Student: The target is 2-oxo-4-hydroxy-4-carboxy-5-ureidoimidazoline decarboxylase from Patiria miniata.

Target sequence: MEYINRLSFDDFIELFGNVIEHGKLVAGAIWARRPFYDAGNIWEAVCEFLDALPLQGKVATLRLYPDLAGKLAKSNRLSEESHQEHRTAGLLALTADETRLLTAMNKKYRERFLFPFIICARQNQKDAILSEMKARMQNTREIELEKSLEEVKKIAWHRIVDLIRNQPEVLTSKY

Starting minibinder: QDFDILYIQAQLAELIKLLIEKSKKLGITDEEAEEMLKKFVNKEFPDQSEELNQFIDEVMDELSQ

Modelled complex:
Amino acid sequence: MEYINRLSFDDFIELFGNVIEHGKLVAGAIWARRPFYDAGNIWEAVCEFLDALPLQGKVATLRLYPDLAGKLAKSNRLSEESHQEHRTAGLLALTADETRLLTAMNKKYRERFLFPFIICARQNQKDAILSEMKARMQNTREIELEKSLEEVKKIAWHRIVDLIRNQPEVLTSKY
Amino acid sequence: QDFDILYIQAQLAELIKLLIEKSKKLGITDEEAEEMLKKFVNKEFPDQSEELNQFIDEVMDELSQ
């Protein structure tokens, strides 16, 4: 943690800027909450920032996430973090039928909620993801907003843990 | 890619409040925090930089009594 706590504002934002998708402002905000003692402490700062946003800020945050196995995945334009998350859940090698189903479900979800379907792919396999998508279509918009923010927080947790594991102090340790 | 100005302003307002609240602990003055915020906004949101610089001024003035 000492390395992370010594990062400048700009360097911290470069490291943590995609913990929340396209979230350089979020990274800047959590830099101000230094010092950090572990991954959980960083994650709590992210969660508190998101919870403090007004409704329109919460919705806008969600709208920056890619569609699950959508256009960006098919064109290989996902961020490195999102690409690995898709791979872990088995979303990079869908059959034609699976692609057609997911594309239709993404469209219906966006039409109803006006943000993409978001689920932590690191914690779920393809069949569980499809089942959850169907169940969540039944939620009210208010419930689905809160569920989506919970999933964003779960995604952020895994991204934070990955970043801490790869910090230079770990890579250059003589012990 | 196309960031809504309201999204940027909502997050920026919370960032400004945090930086000013923590400025003593962080070892920076309010003027240094303002400069950091404007440099960041000009770099990351160039198409909205004039409006966001004005927004920073307004929030900083409101926090300063």

Tutor: However plausible, all the structures and binding effects here are computed, not measured.

Student: The first trial changes binder glutamine 11 to tyrosine and lysine 22 to leucine. Gln11 touches target Leu25 and Leu53 and hydrogen-bonds to Thr61, while Lys22 grazes target Ala32. Is binding preserved?

Tutor: No, predicted binding is greatly reduced, and the starting design remains the current lead. The variant has no reliable placement on the target. Tyrosine may be too bulky here, but either mutation could be responsible.

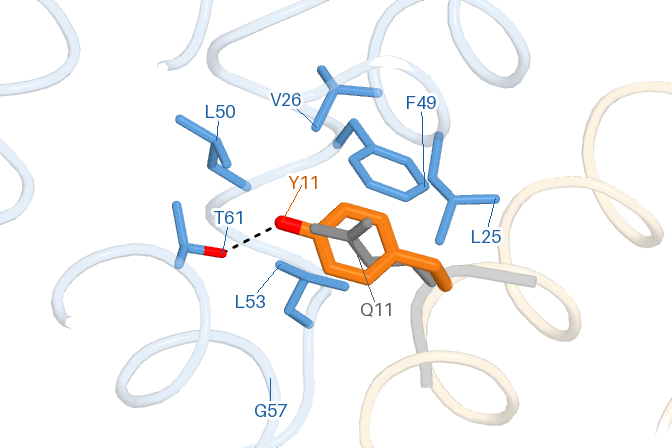
Glutamine 11 to tyrosine near target Leu25, Leu53 and Thr61, with the old side chain gray, the new one orange and target residues blue. Each close-up shows one of several predicted models, with close polar atoms joined by dashes; some don't hold up in repeat predictions, and the text doesn't count them.

Student: How would you classify glutamine 11 to leucine alone, replacing that same partner of target Thr61?

Tutor: Neutral in the predictions, so it is not kept. Leu11 meets target Leu25, Phe49, Leu53 and Gly57, while binder Leu12 loses target Leu25. Extra nonpolar packing may offset the missing hydrogen bond.

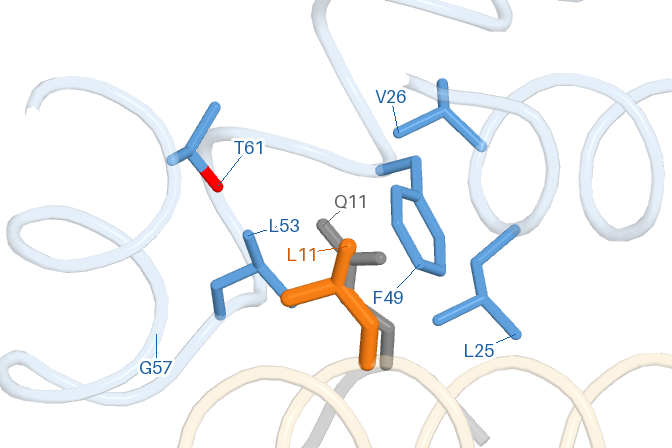
Glutamine 11 to leucine among target Leu25, Phe49, Leu53, Gly57 and Thr61.

Student: Binder Leu12 touches target Leu25, and Phe40 lies against target Phe9, Ile13, Lys24 and Leu25. Would leucine 12 to tyrosine with phenylalanine 40 to methionine improve the current lead?

Tutor: No, a large predicted setback, with no dependable bound structure. Losing a well-surrounded ring on the second helix could be costly, but so could enlarging residue 12.

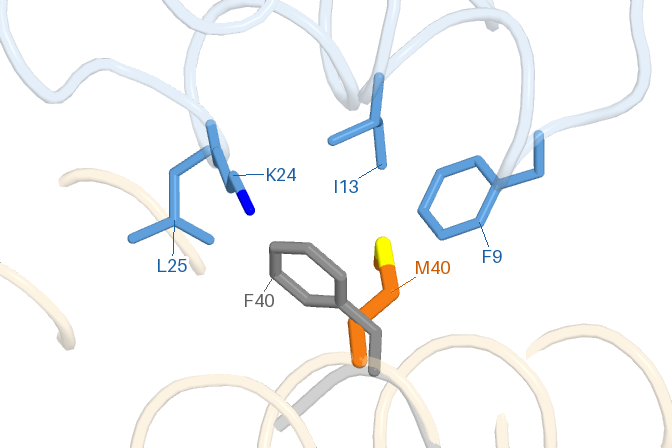
Phenylalanine 40 to methionine, overlaid on the earlier design's pose, beside target Phe9, Ile13, Lys24 and Leu25.

Student: Does binding survive lysine 22 to methionine, where the binder's lysine only brushes target Ala32?

Tutor: It is predicted to weaken. Met22 makes the same marginal contact, and binder Leu12 loses target Leu25. A more hydrophobic chain apparently gains nothing here, though the local contacts do not explain the decline.

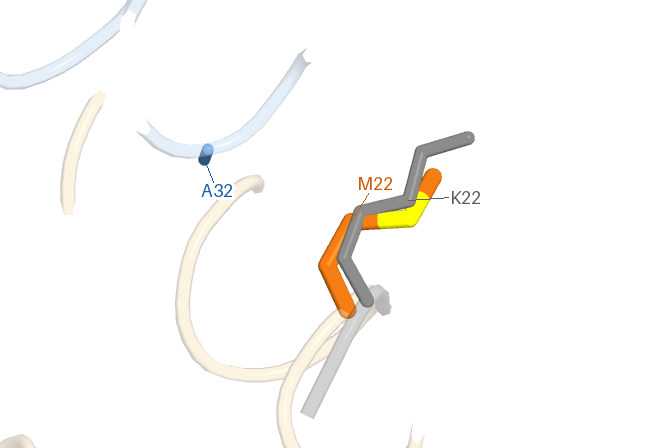
Lysine 22 to methionine beside target Ala32.

Student: Binder Leu12 rests on target Leu25, and Leu15 on target Gly28 and Ala29. Is leucine 12 to tyrosine with leucine 15 to tyrosine enhancing, neutral or detrimental?

Tutor: Strongly detrimental to modelled affinity, and no convincing complex emerges. Glycine and alanine let a helix approach closely, so larger rings may not fit. Neither tyrosine can be blamed individually.

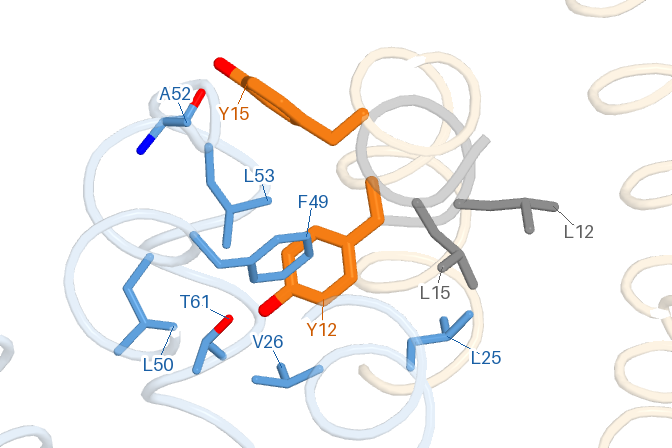
Leucines 12 and 15 to tyrosine, overlaid on the earlier design's pose, near target Leu25, Phe49 and Leu53.

Student: Binder Leu26, late in the first helix, touches target Ala32. Would leucine 26 to asparagine be an improvement?

Tutor: No, the predicted change is lateral, and leucine stays. Asn26 only skims target Ala32 and Arg34, which suggests that hydrophobic packing here is dispensable in this design.

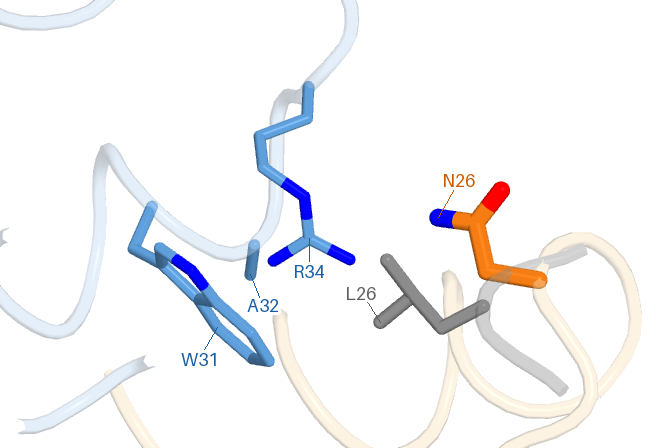
Leucine 26 to asparagine near target Trp31, Ala32 and Arg34.

Student: Is binding preserved with lysine 22 to asparagine, at the binder's glancing contact with target Ala32?

Tutor: Preserved and improved, by prediction, so this becomes the current lead. Asn22 settles against Ala32, and binder Lys25 gains a hydrogen bond to the backbone of target Arg34. A side chain shorter than lysine or methionine may let the helix sit closer.

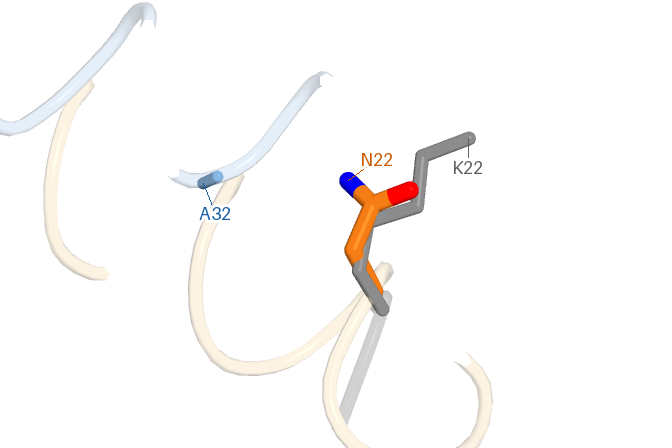
Lysine 22 to asparagine beside target Ala32.

Student: Binder Glu14, midway along the first helix, lies against target Phe49. How does glutamate 14 to leucine classify?

Tutor: As enhancing computed affinity, and it joins Asn22 in the current lead. Leu14 contacts target Phe49, Ala52 and Leu53, a nonpolar patch that probably suits leucine better than a charged group. Binder Ile8 gains target Leu25, and Leu18 gains target Phe49. Meanwhile, binder Gln11 loses target Leu53, and Lys39 loses a salt bridge to target Asp10.

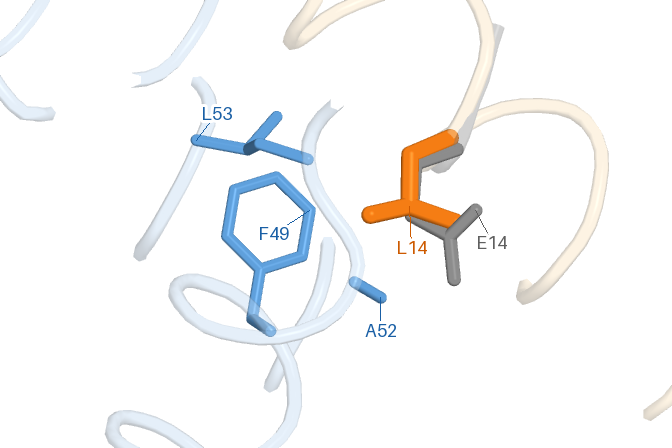
Glutamate 14 to leucine near target Phe49, Ala52 and Leu53.

Student: Binder Ile8 now touches target Leu25, while Gln11 touches target Leu25 and Phe49 and bonds to Thr61. Would adopting isoleucine 8 to valine with glutamine 11 to leucine help?

Tutor: No, it is a predicted setback. Val8 hardly reaches Leu25. Leu11 contacts target Leu25, Phe49 and Leu53 but cannot make the hydrogen bond. Either loss might matter, even though binder Lys39 recovers its salt bridge.

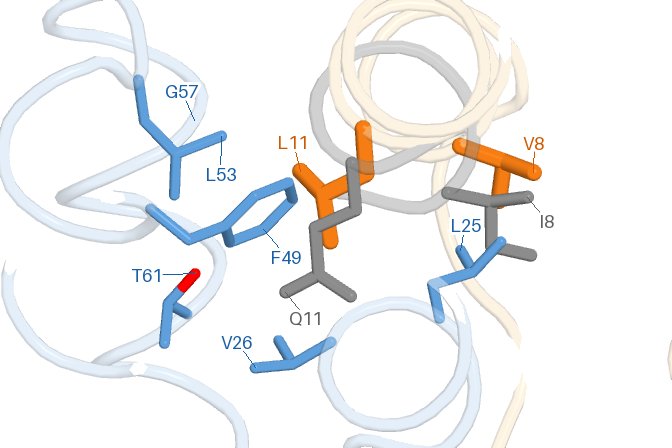
Isoleucine 8 to valine and glutamine 11 to leucine near target Leu25, Phe49, Leu53 and Thr61.

Student: On the binder's second helix, Lys39 just grazes target Asp10. Does lysine 39 to histidine preserve binding?

Tutor: No, expected binding drops sharply. His39 still grazes Asp10. Binder Phe3 gains target His22 and Leu64, but Ile8 loses target Leu25 and Leu14 loses target Leu53. The binder may shift, though nothing at position 39 explains so large an effect.

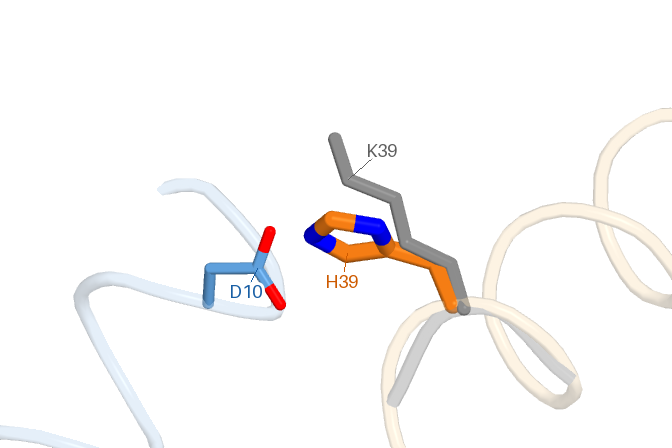
Lysine 39 to histidine beside target Asp10.

Student: In the current lead, Leu26 touches target Trp31, Ala32 and Arg34. How would you rate leucine 26 to threonine?

Tutor: Highly detrimental, the predictions say. Thr26 retains only Ala32. Binder Ile8 and Leu12 lose target Leu25, and Leu14 loses target Leu53, although binder Phe3, Leu19 and Ile28 gain contacts. Since asparagine is tolerated in the starting design, polarity alone is an unlikely cause. Threonine's branching next to the backbone may disturb the helix.

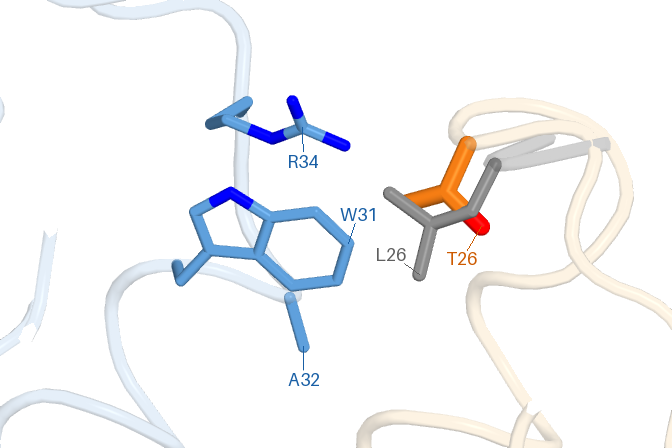
Leucine 26 to threonine near target Trp31, Ala32 and Arg34.

Student: Binder Tyr7 contacts target Ala60 and Leu64, and Leu18 contacts target Ala29 and Phe49. Would switching to tyrosine 7 to leucine plus leucine 18 to tryptophan give a better binder?

Tutor: Yes, a predicted improvement, and both enter the current lead. Each keeps those partners, with Leu7 adding target Thr61 and Trp18 adding target Arg33 and Glu48. The broad indole plausibly spans more surface, while leucine may fit more snugly, but their contributions cannot be separated.

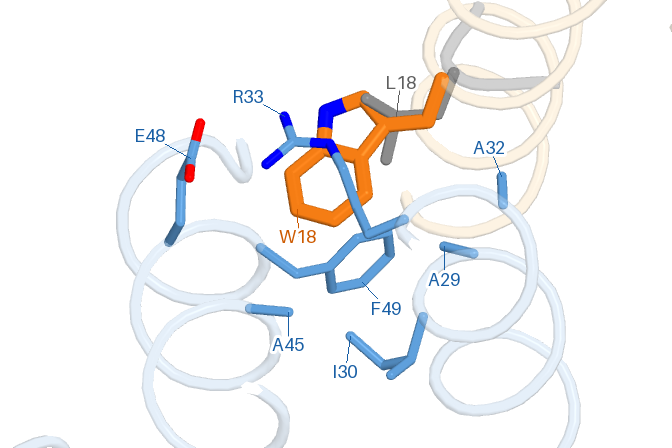
Leucine 18 to tryptophan among target Ala29, Arg33, Glu48 and Phe49.

Student: Binder Leu15 sits against target Leu25, Gly28 and Ala29, whereas Ser23 has no consistent target partner. Is binding retained with leucine 15 to alanine and serine 23 to histidine?

Tutor: No, modelled binding is much weaker. Ala15 keeps only Ala29, and His23 finds no lasting contact. Binder Trp18 and Leu19 gain contacts, but Ile8, Leu26 and Phe40 lose some. A gap in the middle of the interface is a likely cause, though histidine may contribute.

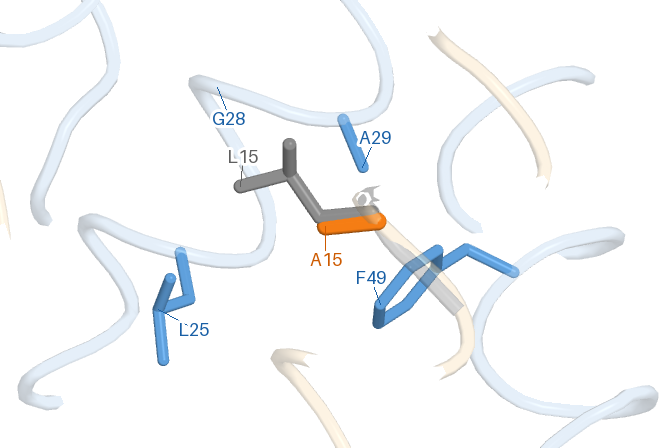
Leucine 15 to alanine near target Leu25, Gly28 and Ala29.

Student: Gln11 in the current lead still touches target Leu25 and Phe49 and bonds to Thr61. In this setting, is glutamine 11 to leucine enhancing, neutral or detrimental?

Tutor: Detrimental to predicted affinity. Leu11 meets target Leu25 and Leu53 without the hydrogen bond, and binder Ile8 loses Leu25, although Lys39 regains its salt bridge. The same mutation is neutral in the starting design. With binder Leu14 already covering the nonpolar patch, another leucine perhaps offers too little compensation.

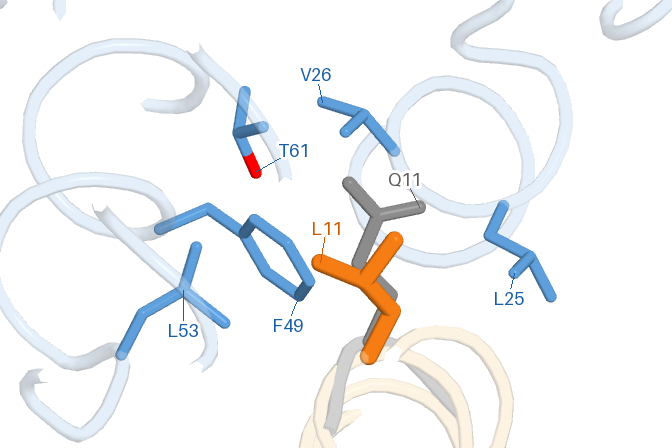
Glutamine 11 to leucine among target Leu25, Phe49, Leu53 and Thr61.

Student: Binder Ala10 touches Pro54 in a target loop. Would alanine 10 to methionine advance the current lead?

Tutor: No, it is computed to be a sideways step, so alanine stays. Met10 reaches target Gln56 and Gly57 as well as Pro54. The cost of ordering a flexible side chain may cancel the added contact.

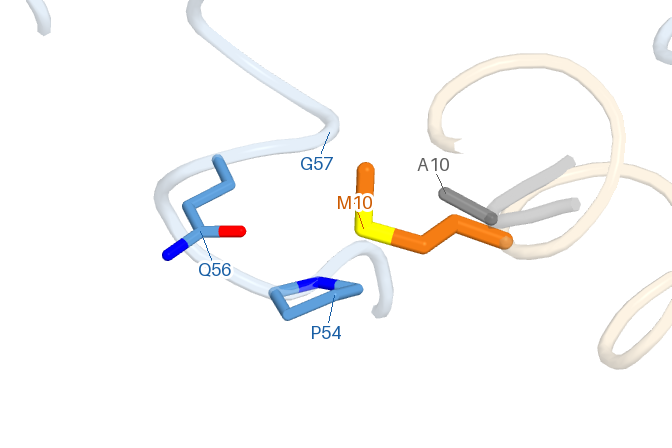
Alanine 10 to methionine near target Pro54, Gln56 and Gly57.

Student: Early in the binder's first helix, Leu6 leans on target Gln56. Does binding hold with leucine 6 to glutamate?

Tutor: Yes, it is essentially preserved in the model, though the mutation is not carried forward. Glu6 has no stable target contact, and binder Ile8 loses target Leu25. Position 6 seems peripheral enough to accept a charge.

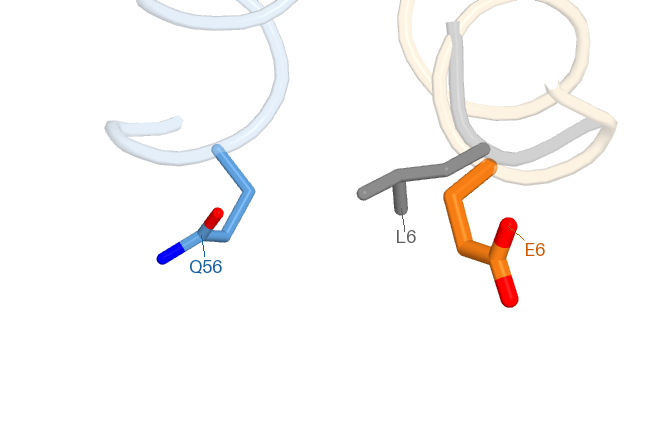
Leucine 6 to glutamate beside target Gln56.

Student: How would you classify lysine 39 to asparagine, at the binder's faint contact with target Asp10?

Tutor: Neutral for predicted affinity, leaving the current lead unchanged. Asn39 makes no persistent target contact. Lysine thus appears dispensable, so lost charge alone is unlikely to explain the histidine result.

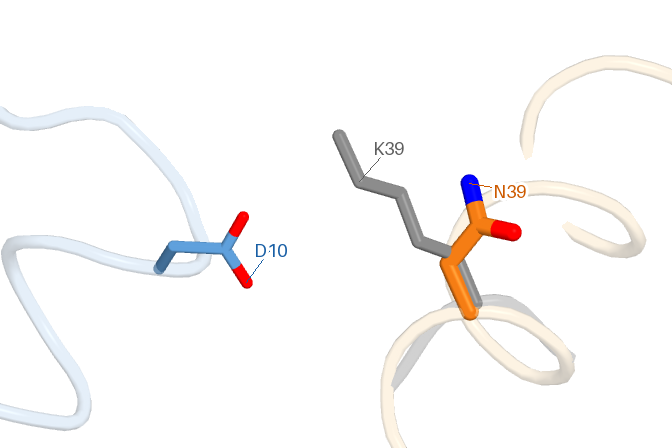
Lysine 39 to asparagine beside target Asp10.

Student: Which design comes out best overall?

Tutor: The one combining tyrosine 7 to leucine, glutamate 14 to leucine, leucine 18 to tryptophan and lysine 22 to asparagine. It is predicted to bind far better than the start, with a confidently modelled interface.

Final sequence: QDFDILLIQAQLALLIKWLIENSKKLGITDEEAEEMLKKFVNKEFPDQSEELNQFIDEVMDELSQ

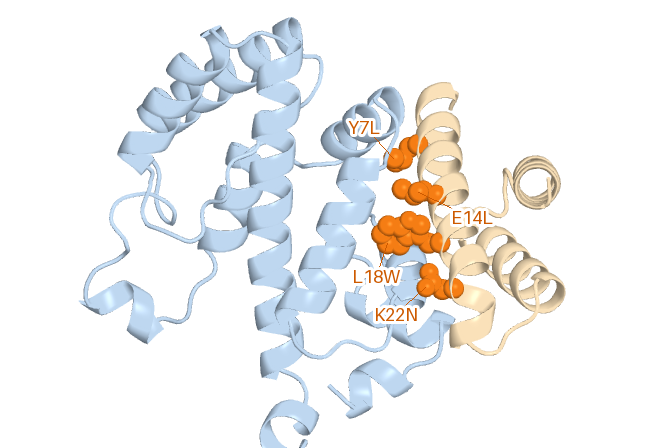
The final complex, with the target pale blue, the binder pale orange and side chains that differ from the start as orange spheres.

Student: What does this target want from a binder?

Tutor: The predictions favor a largely nonpolar helix face over target Leu25, Ala29, Phe49 and Leu53. On the binder, that means leucine at 14, retained leucines at 12 and 15, and Leu7 with Trp18, supported only as a pair. From the second helix, Met36 and Phe40 cover the area around target Phe9, and Glu44 pairs with target Lys24, though no trial isolates their value.

They also favor polar residues at particular binder sites: Gln11 to hydrogen-bond with target Thr61, and a short Asn22 against target Ala32, with Lys25 reaching the backbone of target Arg34. Binder positions 6 and 10 show some latitude without gain.

The predictions argue against methionine at 22, threonine at 26, histidine at 39 and, in the improved designs, leucine at 11. On evidence from paired mutations only, they also discourage tyrosine at 11, 12 or 15, alanine at 15 and methionine at 40, which may crowd or hollow out the closely packed center of the interface.